# Fitting a minibinder to CSEP0063

This site on CSEP0063, a putative effector protein from Blumeria, mixes oily and aromatic side chains with arginines, amides and open loop backbone. A binder has to cover the greasy parts without stranding the polar groups away from water or a partner.

Target sequence: MKIQNMKWFIALMFTPKFAYADYVFNCYGLDVTRELIRRAYLLSMNGYVPDYPVITSISYLYNNEPIGIFPILGDDETSIAAELYRPFLIWSQSFLDWGVYFLGDNGYEICYKNPAYNGYTFRQIAFGNL

Starting binder, 65 residues: MKKITPENVKMFKNMLKIIEESDDKEEAISLVEELLKQNEGRDDDEWARYAKEDLEELLKKLKSQ

Backbone model:
């Protein structure tokens, strides 16, 4: 096998398979994408949504450390009508602990994380060229 | 965040550090420019005015490196 043909086969076999509609978290069938996470982060920094981010501590999250909480907003959303039954971006101050949580009747529940994003930092997921 | 409080400021500064510590300076500059663009027309919002000052300072720092 020529070396040039070997490279072509190797490139085909190892090409990433992640395509359109790539979710990072799924919350009861609601896909939370890299773009939605990035949008929530950016809007949280500018105080764009009234009363958010919420900065607090929750006893069962991240060893009761100070955390930020901001709703995952769709492209056209500038406010929320209700907090229940929607996803939130939650982070510790360093972003070493972070995730997308669904606010239900019993509090914040971590959504299902796509294992394709295991080992990536928040910065890589929200802002990186993956 | 509507109020300028020590807690809100600390959280914001930590979030800015994530951007500043990027290995990709062009990415960091682009992100700060996007934040400044999102802040356009919000001069009547106290937090937006505060955030703008820090964002402009960070942009200047990133461009000088």
């Amino acid at each position: 096998m020529k070396i040039q043909n070997m490279k072509w086969f190797i490139a085909l076999m190892f090409t990433p398979k992640f395509a359109y509609a790539d979710y990072v978290f799924n919350c009861y069938g609601l896909d939370v994408t890299r773009e939605l996470i990035r949008r929530a982060y950016l809007l949280s920094m500018n105080g764009y949504v009234p009363d958010y981010p919420v900065i607090t501590s929750i006893s069962y999250l991240y060893n009761n450390e100070p955390i930020g909480i901001f709703p995952i907003l769709g492209d056209d959303e500038t406010s929320i009508a209700a907090e229940l039954y929607r996803p939130f971006l939650i982070w510790s101050q360093s972003f070493l602990d972070w995730g997308v949580y669904f606010l239900g009747d019993n509090g914040y529940e971590i959504c299902y994380k796509n294992p394709a994003y295991n080992g990536y930092t928040f910065r890589q997921i929200a802002f990186g060229n993956l | 965040m509507k109020k300028i409080t020590p807690e809100n400021v600390k959280m914001f500064k930590n979030m800015l550090k994530i951007i500043e510590e990027s290995d990709d300076k062009e990415e960091a500059i682009s992100l700060v420019e996007e934040l400044l663009k999102q802040n356009e027309g919000r001069d009547d919002d106290e937090w937006a005015r505060y955030a703008k000052e820090d964002l402009e300072e960070l942009l200047k720092k990133l461009k000088s490196q």

All structures and binding changes here are computed, not measured in a laboratory.

In the starting model, the binder's first helix lies against target Tyr41, Met45 and Trp91, and its second against target Arg38, Leu42 and Phe127. Each candidate makes one or more swaps in the binder, starting from the running best.

## Asparagine 39 to tyrosine

The complex with the binder bearing asparagine 39 to tyrosine is predicted to be far looser than with the starting design. Binder Asn39, in helix 2, only grazes target Asn46, yet the candidate has no reliable pose. So faint a contact does not explain the loss.

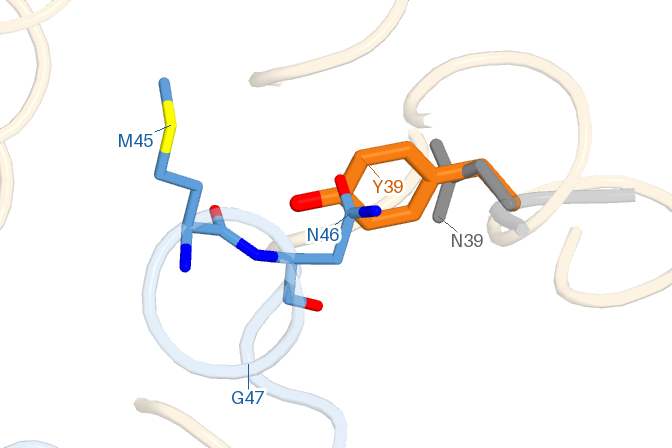
Asparagine 39 to tyrosine is overlaid on the earlier pose, with the old side chain gray, the new one orange, and target Met45, Asn46 and Gly47 blue. These views use one predicted model apiece and draw its polar contacts as dashes; the discussion ignores those that don't recur across predictions.

## Phenylalanine 12 to leucine

What phenylalanine 12 to leucine does is sharply reduce predicted binding. Binder Phe12, in helix 1, rests on target Met45, and the leucine version cannot be placed with confidence. Aromatic rings pair well with methionine sulfur, which may be why another oily residue is not enough.

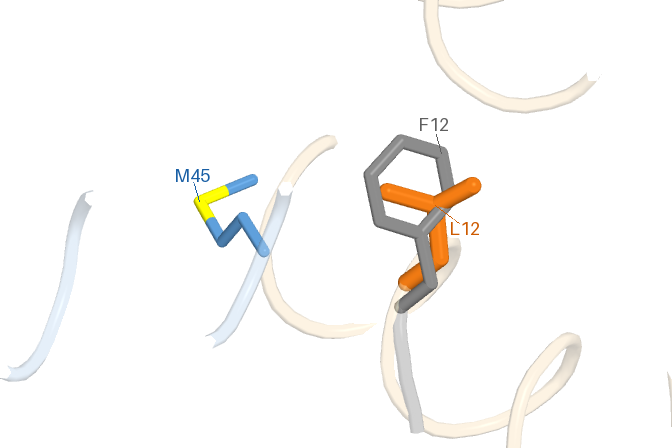
Phenylalanine 12 to leucine is overlaid on the earlier pose beside target Met45.

## Leucine 16 to phenylalanine, leucine 31 to phenylalanine, arginine 42 to glutamine

This triple variant is expected to bind far less tightly than the running best. Binder Leu16 meets target Met45, binder Leu31 meets target Leu42 and Phe127, and binder Arg42 hydrogen-bonds to the backbone of target Asn46 and Gly47. No dependable pose remains, perhaps through crowding or glutamine's shorter reach.

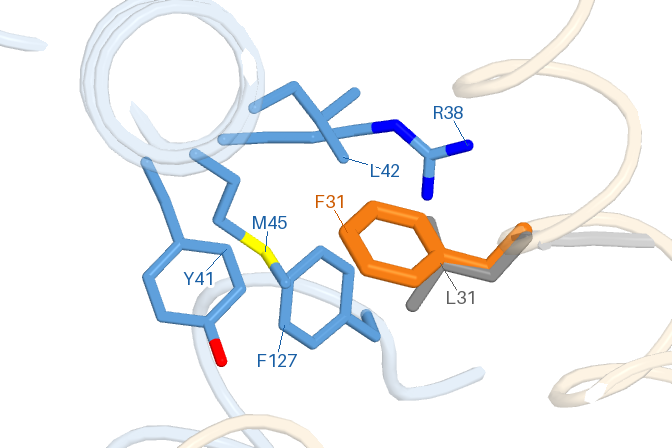
Leucine 31 to phenylalanine is overlaid on the earlier pose near target Leu42 and Phe127.

## Leucine 31 to valine, asparagine 39 to phenylalanine, glutamate 57 to lysine

Carrying these three swaps, the binder is predicted to be much weaker than the running best. They shorten the side chain against target Leu42 and Phe127, put a ring near target Asn46, and reverse a helix 3 charge that has no steady target contact. The resulting pose is uncertain, and no single swap can be blamed.

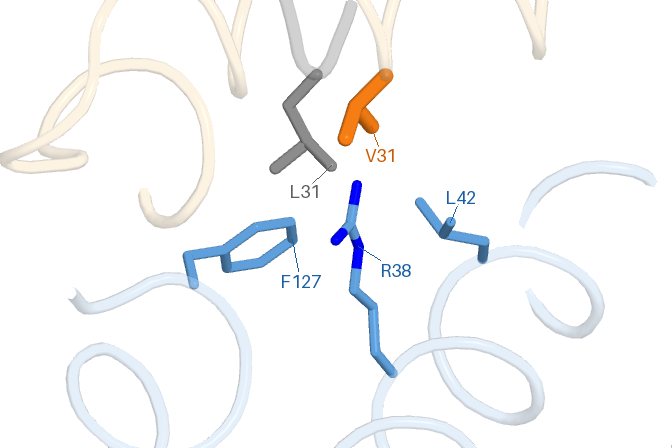
Leucine 31 to valine appears with target Arg38, Leu42 and Phe127.

## Leucine 16 to tryptophan

With leucine 16 to tryptophan, the modelled complex is likely looser than with the running best. Binder Leu16 is one of several side chains surrounding target Met45. The candidate has no clear placement, suggesting that the bulky indole fits this cluster poorly.

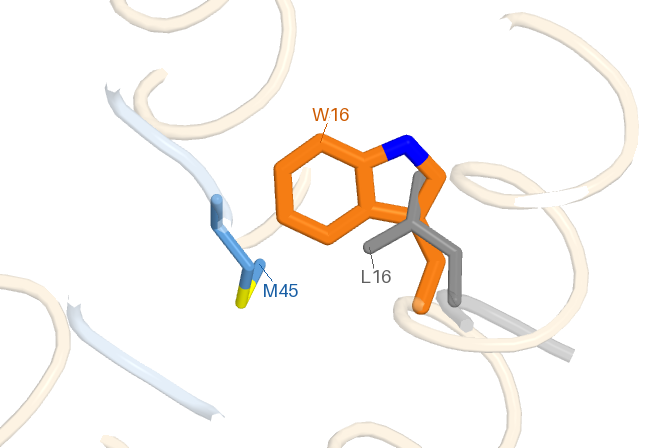
Leucine 16 to tryptophan appears beside target Met45.

## Methionine 11 to phenylalanine, methionine 15 to alanine, glutamine 38 to serine

What these swaps do together is greatly reduce computed binding. Binder Met11 nestles against target Ile55, Ile67 and Trp91, and binder Met15 against target Tyr41, Met45, Trp91 and Phe95, while binder Gln38 only skims the surface. Trading two flexible chains for a rigid ring and a methyl group could explain why no convincing pose emerges.

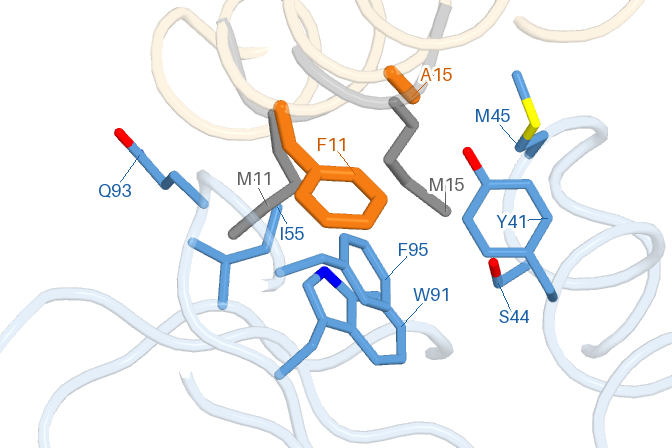
Methionine 11 to phenylalanine and methionine 15 to alanine are overlaid on the earlier pose near target Tyr41, Ile55 and Trp91.

## Leucine 16 to glutamate, serine 22 to tyrosine, asparagine 39 to glutamine

This candidate is expected to hold the target far less tightly than the running best. Binder Ser22 and Asn39 merely brush target Arg123 and Asn46, respectively, whereas binder Leu16 helps cover target Met45. A charge in that oily contact is a plausible, unisolated cause of the unsettled pose.

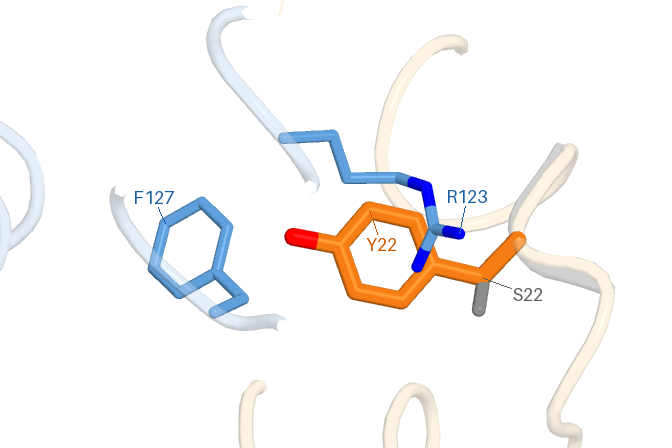
Serine 22 to tyrosine is overlaid on the earlier pose near target Arg123 and Phe127.

## Methionine 15 to lysine

Carrying methionine 15 to lysine, the binder is predicted to be far weaker than the running best, which is still the starting design. Binder Met15 lies among target Tyr41, Met45, Trp91 and Phe95, and lysine yields no trustworthy pose. The two side chains are similar in size, so the likely cost is burying a charge.

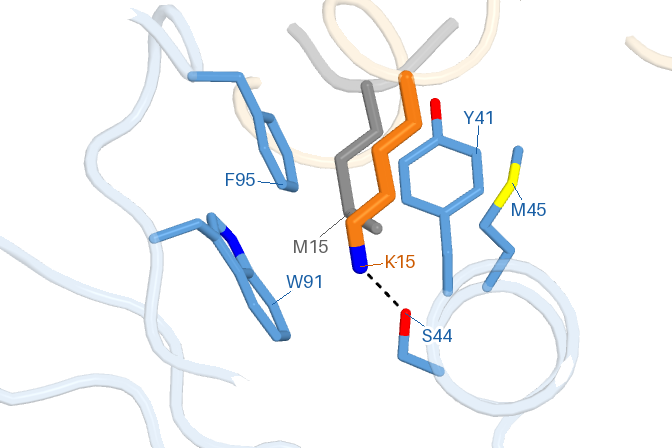
Methionine 15 to lysine appears among target Tyr41, Met45, Trp91 and Phe95.

## Lysine 2 to leucine, lysine 10 to alanine, leucine 31 to threonine

The complex formed with these three swaps is predicted to be tighter, and the candidate becomes the running best. Binder Lys2 has no steady partner, but leucine at this loop position settles on target Gly47 and Pro53, plausibly extending the nonpolar interface. Binder Ala10 gives up lysine's contact with target Gln93, and binder Thr31 keeps target Phe127 while releasing Leu42.

Elsewhere, binder Gln38 gains target Leu43, Asn46 and Tyr48, and binder Met11 loses target Gln93. All three swaps carry forward and share the credit.

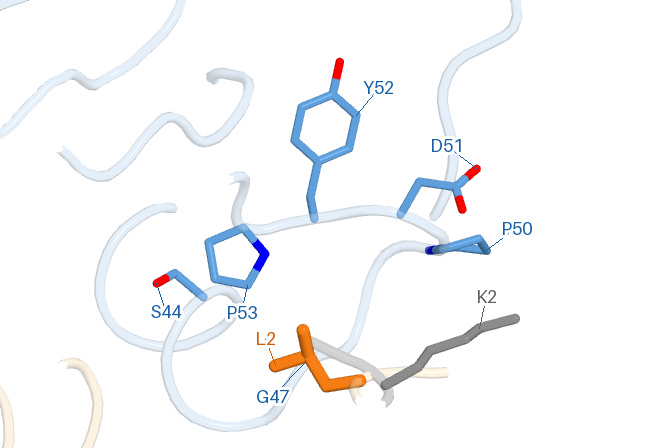
Lysine 2 to leucine appears with target Gly47, Tyr52 and Pro53.

## Leucine 2 to lysine, isoleucine 18 to methionine, asparagine 39 to glutamine

What this trio does is cut predicted binding steeply. It removes the new leucine, alters binder Ile18 against target Phe95 and Arg123, and lengthens binder Asn39, which now hydrogen-bonds to target Asn46. Any of these could account for the doubtful pose.

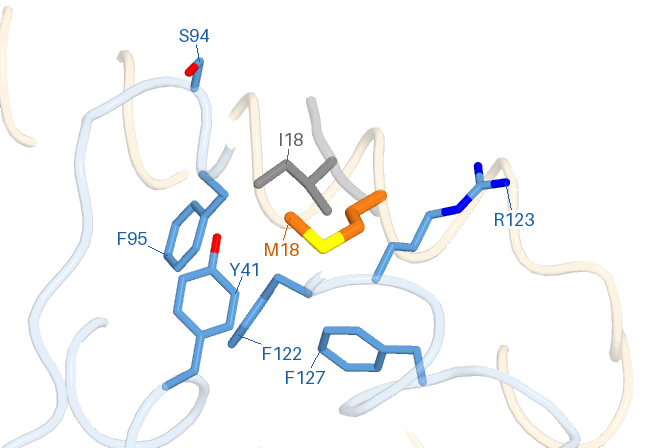
Isoleucine 18 to methionine appears with target Phe95, Arg123 and Phe127.

## Isoleucine 18 to threonine, isoleucine 19 to glutamate, glutamate 34 to aspartate

This variant is expected to bind much less tightly than the running best. The binder's two isoleucines cover target Phe95, Arg123, Tyr41 and Met45, and its Glu34 forms a salt bridge with target Arg38. No firm pose is found, possibly because the oily contacts turn polar and the acid loses reach.

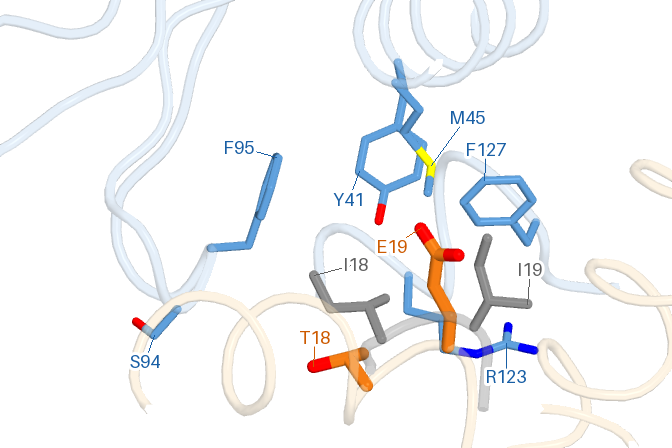
Isoleucine 18 to threonine and isoleucine 19 to glutamate are overlaid on the earlier pose near target Tyr41, Met45 and Phe95.

## Phenylalanine 12 to leucine, glutamate 34 to leucine, leucine 35 to tyrosine

Carrying these swaps, the binder is modelled as far weaker than the running best. It loses the acid facing target Arg38, gains bulk where binder Leu35 meets target Leu42 and Met45, and cannot be positioned reliably. The swap at position 12 is already damaging alone, so the cost of the others is unknown.

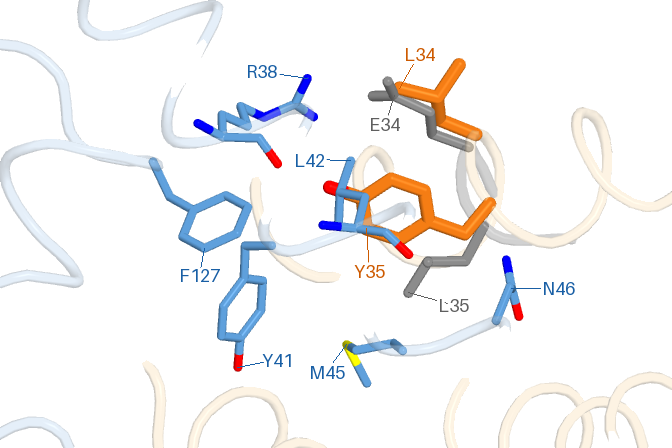
Leucine 35 to tyrosine and glutamate 34 to leucine are overlaid on the earlier pose near target Arg38, Leu42 and Met45.

## Isoleucine 18 to asparagine

With isoleucine 18 to asparagine, the computed complex is far looser than with the running best. Binder Ile18 presses on target Phe95 and Arg123, while asparagine leaves the pose unresolved. A small amide is probably a poor partner for an aromatic ring and arginine's hydrocarbon stem.

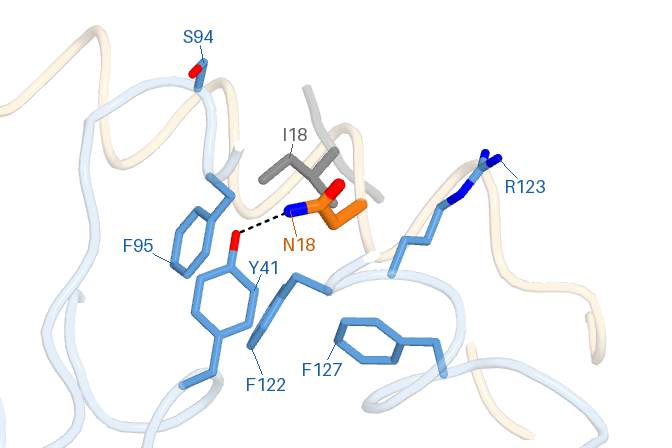
Isoleucine 18 to asparagine appears with target Tyr41, Phe95 and Arg123.

## Isoleucine 19 to alanine, glutamate 34 to glutamine, asparagine 39 to histidine

The joint effect of these swaps is a large drop in predicted binding. Alanine offers less surface to target Tyr41 and Met45, glutamine cannot form the salt bridge to target Arg38, and histidine replaces a hydrogen-bond partner of target Asn46. The pose is unreliable, and the three effects cannot be separated.

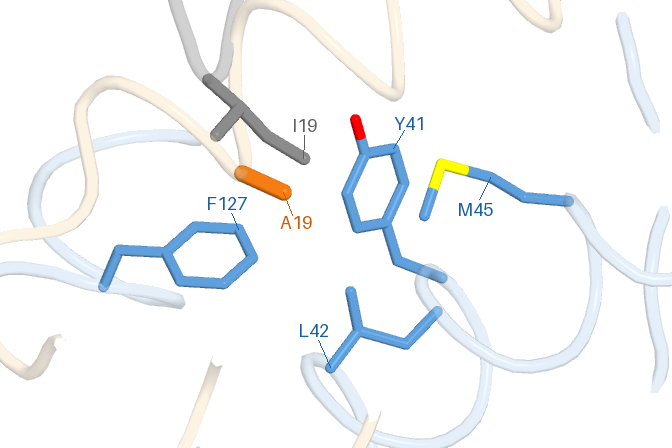
Isoleucine 19 to alanine appears with target Tyr41, Leu42, Met45 and Phe127.

## Asparagine 39 to phenylalanine

Taken alone, asparagine 39 to phenylalanine is expected to make binding far weaker than in the running best. Phenylalanine cannot reproduce asparagine's side-chain hydrogen bonding beside target Asn46. That may contribute to the lack of a credible pose.

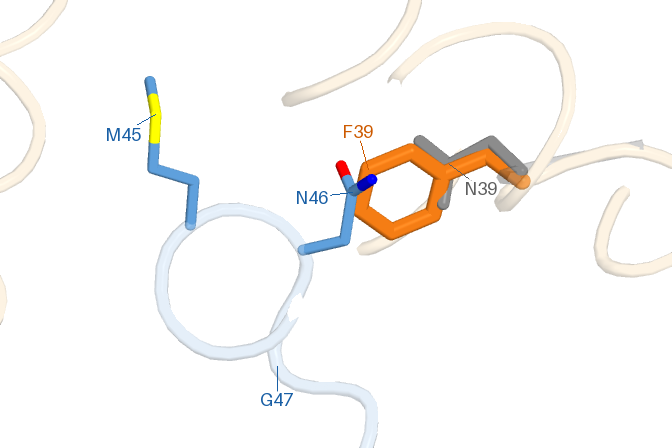
Asparagine 39 to phenylalanine is overlaid on the earlier pose near target Met45, Asn46 and Gly47.

## Glutamate 27 to methionine

Carrying glutamate 27 to methionine, the binder is predicted to be stronger and becomes the running best. Both side chains reach from helix 2 to target Phe127, but an uncharged thioether presumably suits that ring better than a carboxylate.

Other contacts shift too. Binder Leu2 and Met11 gain target Met45, and Met11 also reaches target Pro66. Binder Met15 loses target Trp91 and Phe95, along with its backbone hydrogen bond to target Tyr41.

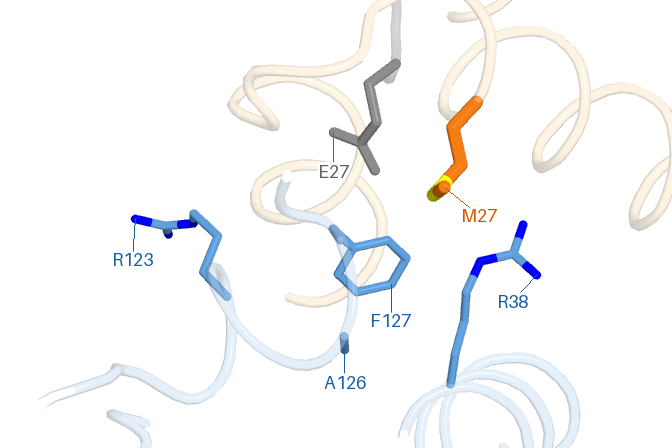
Glutamate 27 to methionine appears with target Arg38, Arg123 and Phe127.

## Arginine 42 to proline

The complex bearing arginine 42 to proline is predicted to be much looser than with the running best. From its loop, binder Arg42 hydrogen-bonds to the backbone of target Asn46 and lies against target Tyr48. Proline cannot donate that bond and restricts the loop, either of which might explain the ill-defined pose.

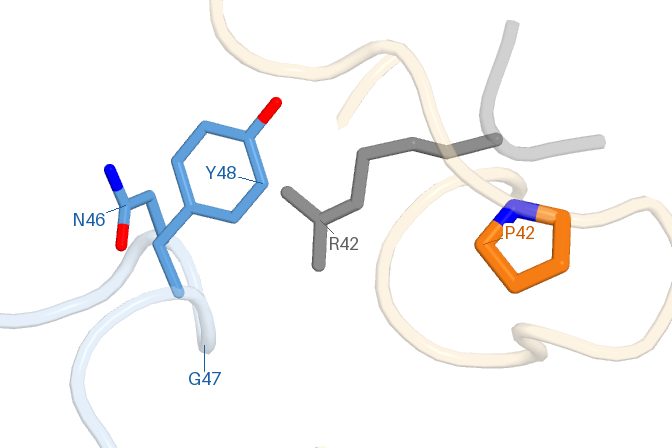
Arginine 42 to proline is overlaid on the earlier pose near target Asn46, Gly47 and Tyr48.

## Asparagine 8 to threonine, aspartate 24 to serine, asparagine 39 to tyrosine

This variant is expected to bind more tightly than the running best, and replaces it. Binder Asn39 by now has no steady contact, whereas Tyr39 hydrogen-bonds to the backbone of target Met45 and leans on target Asn46. Binder position 8 still only grazes target Met45 and Ile55. Binder Ser24 drops a faint contact with target Asn129, while neighbouring binder Asp23 gains target Gly128 and a hydrogen bond to the Asn129 backbone.

The same tyrosine fares badly in the starting design, so its effect seems to depend on context, or its companion swaps outweigh it.

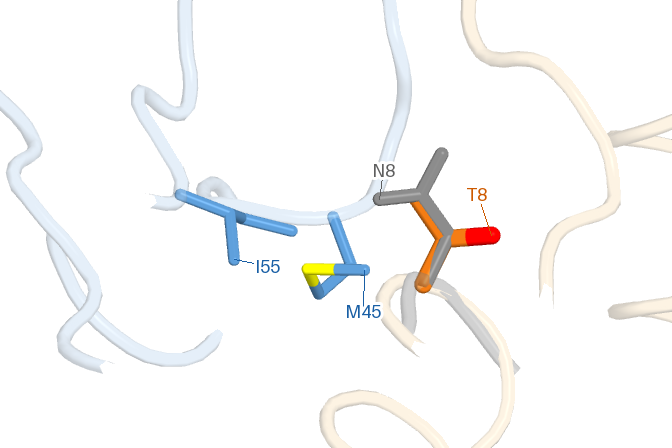
Asparagine 8 to threonine appears with target Met45 and Ile55.

## What this target wants

That candidate is the overall best, with predicted binding far better than at the start. It carries Leu2, Thr8, Ala10, Ser24, Met27, Thr31 and Tyr39.

Final sequence: MLKITPETVAMFKNMLKIIEESDSKEMAISTVEELLKQYEGRDDDEWARYAKEDLEELLKKLKSQ

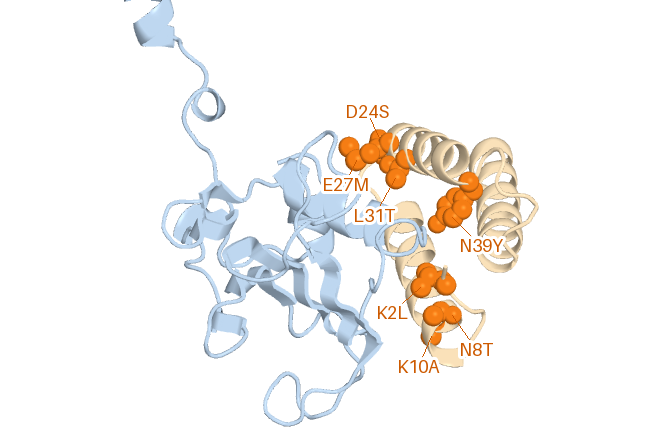
The final complex shows the target in pale blue and the binder in pale orange, with side chains changed from the start as orange spheres.

The predictions favor a nonpolar face on binder helix 1, with Met11, Phe12 and Met15 around target Met45, and Ile18 and Ile19 toward target Phe95, Leu42 and Phe127. Binder Leu35 continues that surface in helix 2. At the edges, they favor methionine over glutamate at position 27, although its direct contact does not persist, and a combination that includes Leu2 against target Pro53.

The favored designs also keep polar anchors: binder Glu34 pairs with target Arg38, while binder Arg42 and Trp47, finally joined by Tyr39, hydrogen-bond to the target backbone at Met45 and Asn46.

The single swaps argue against leucine at binder position 12, lysine at 15, tryptophan at 16, asparagine at 18, phenylalanine at 39 and proline at 42. Tyrosine at 39 is favored only alongside other changes, so a rejected swap can merit another look once the interface shifts.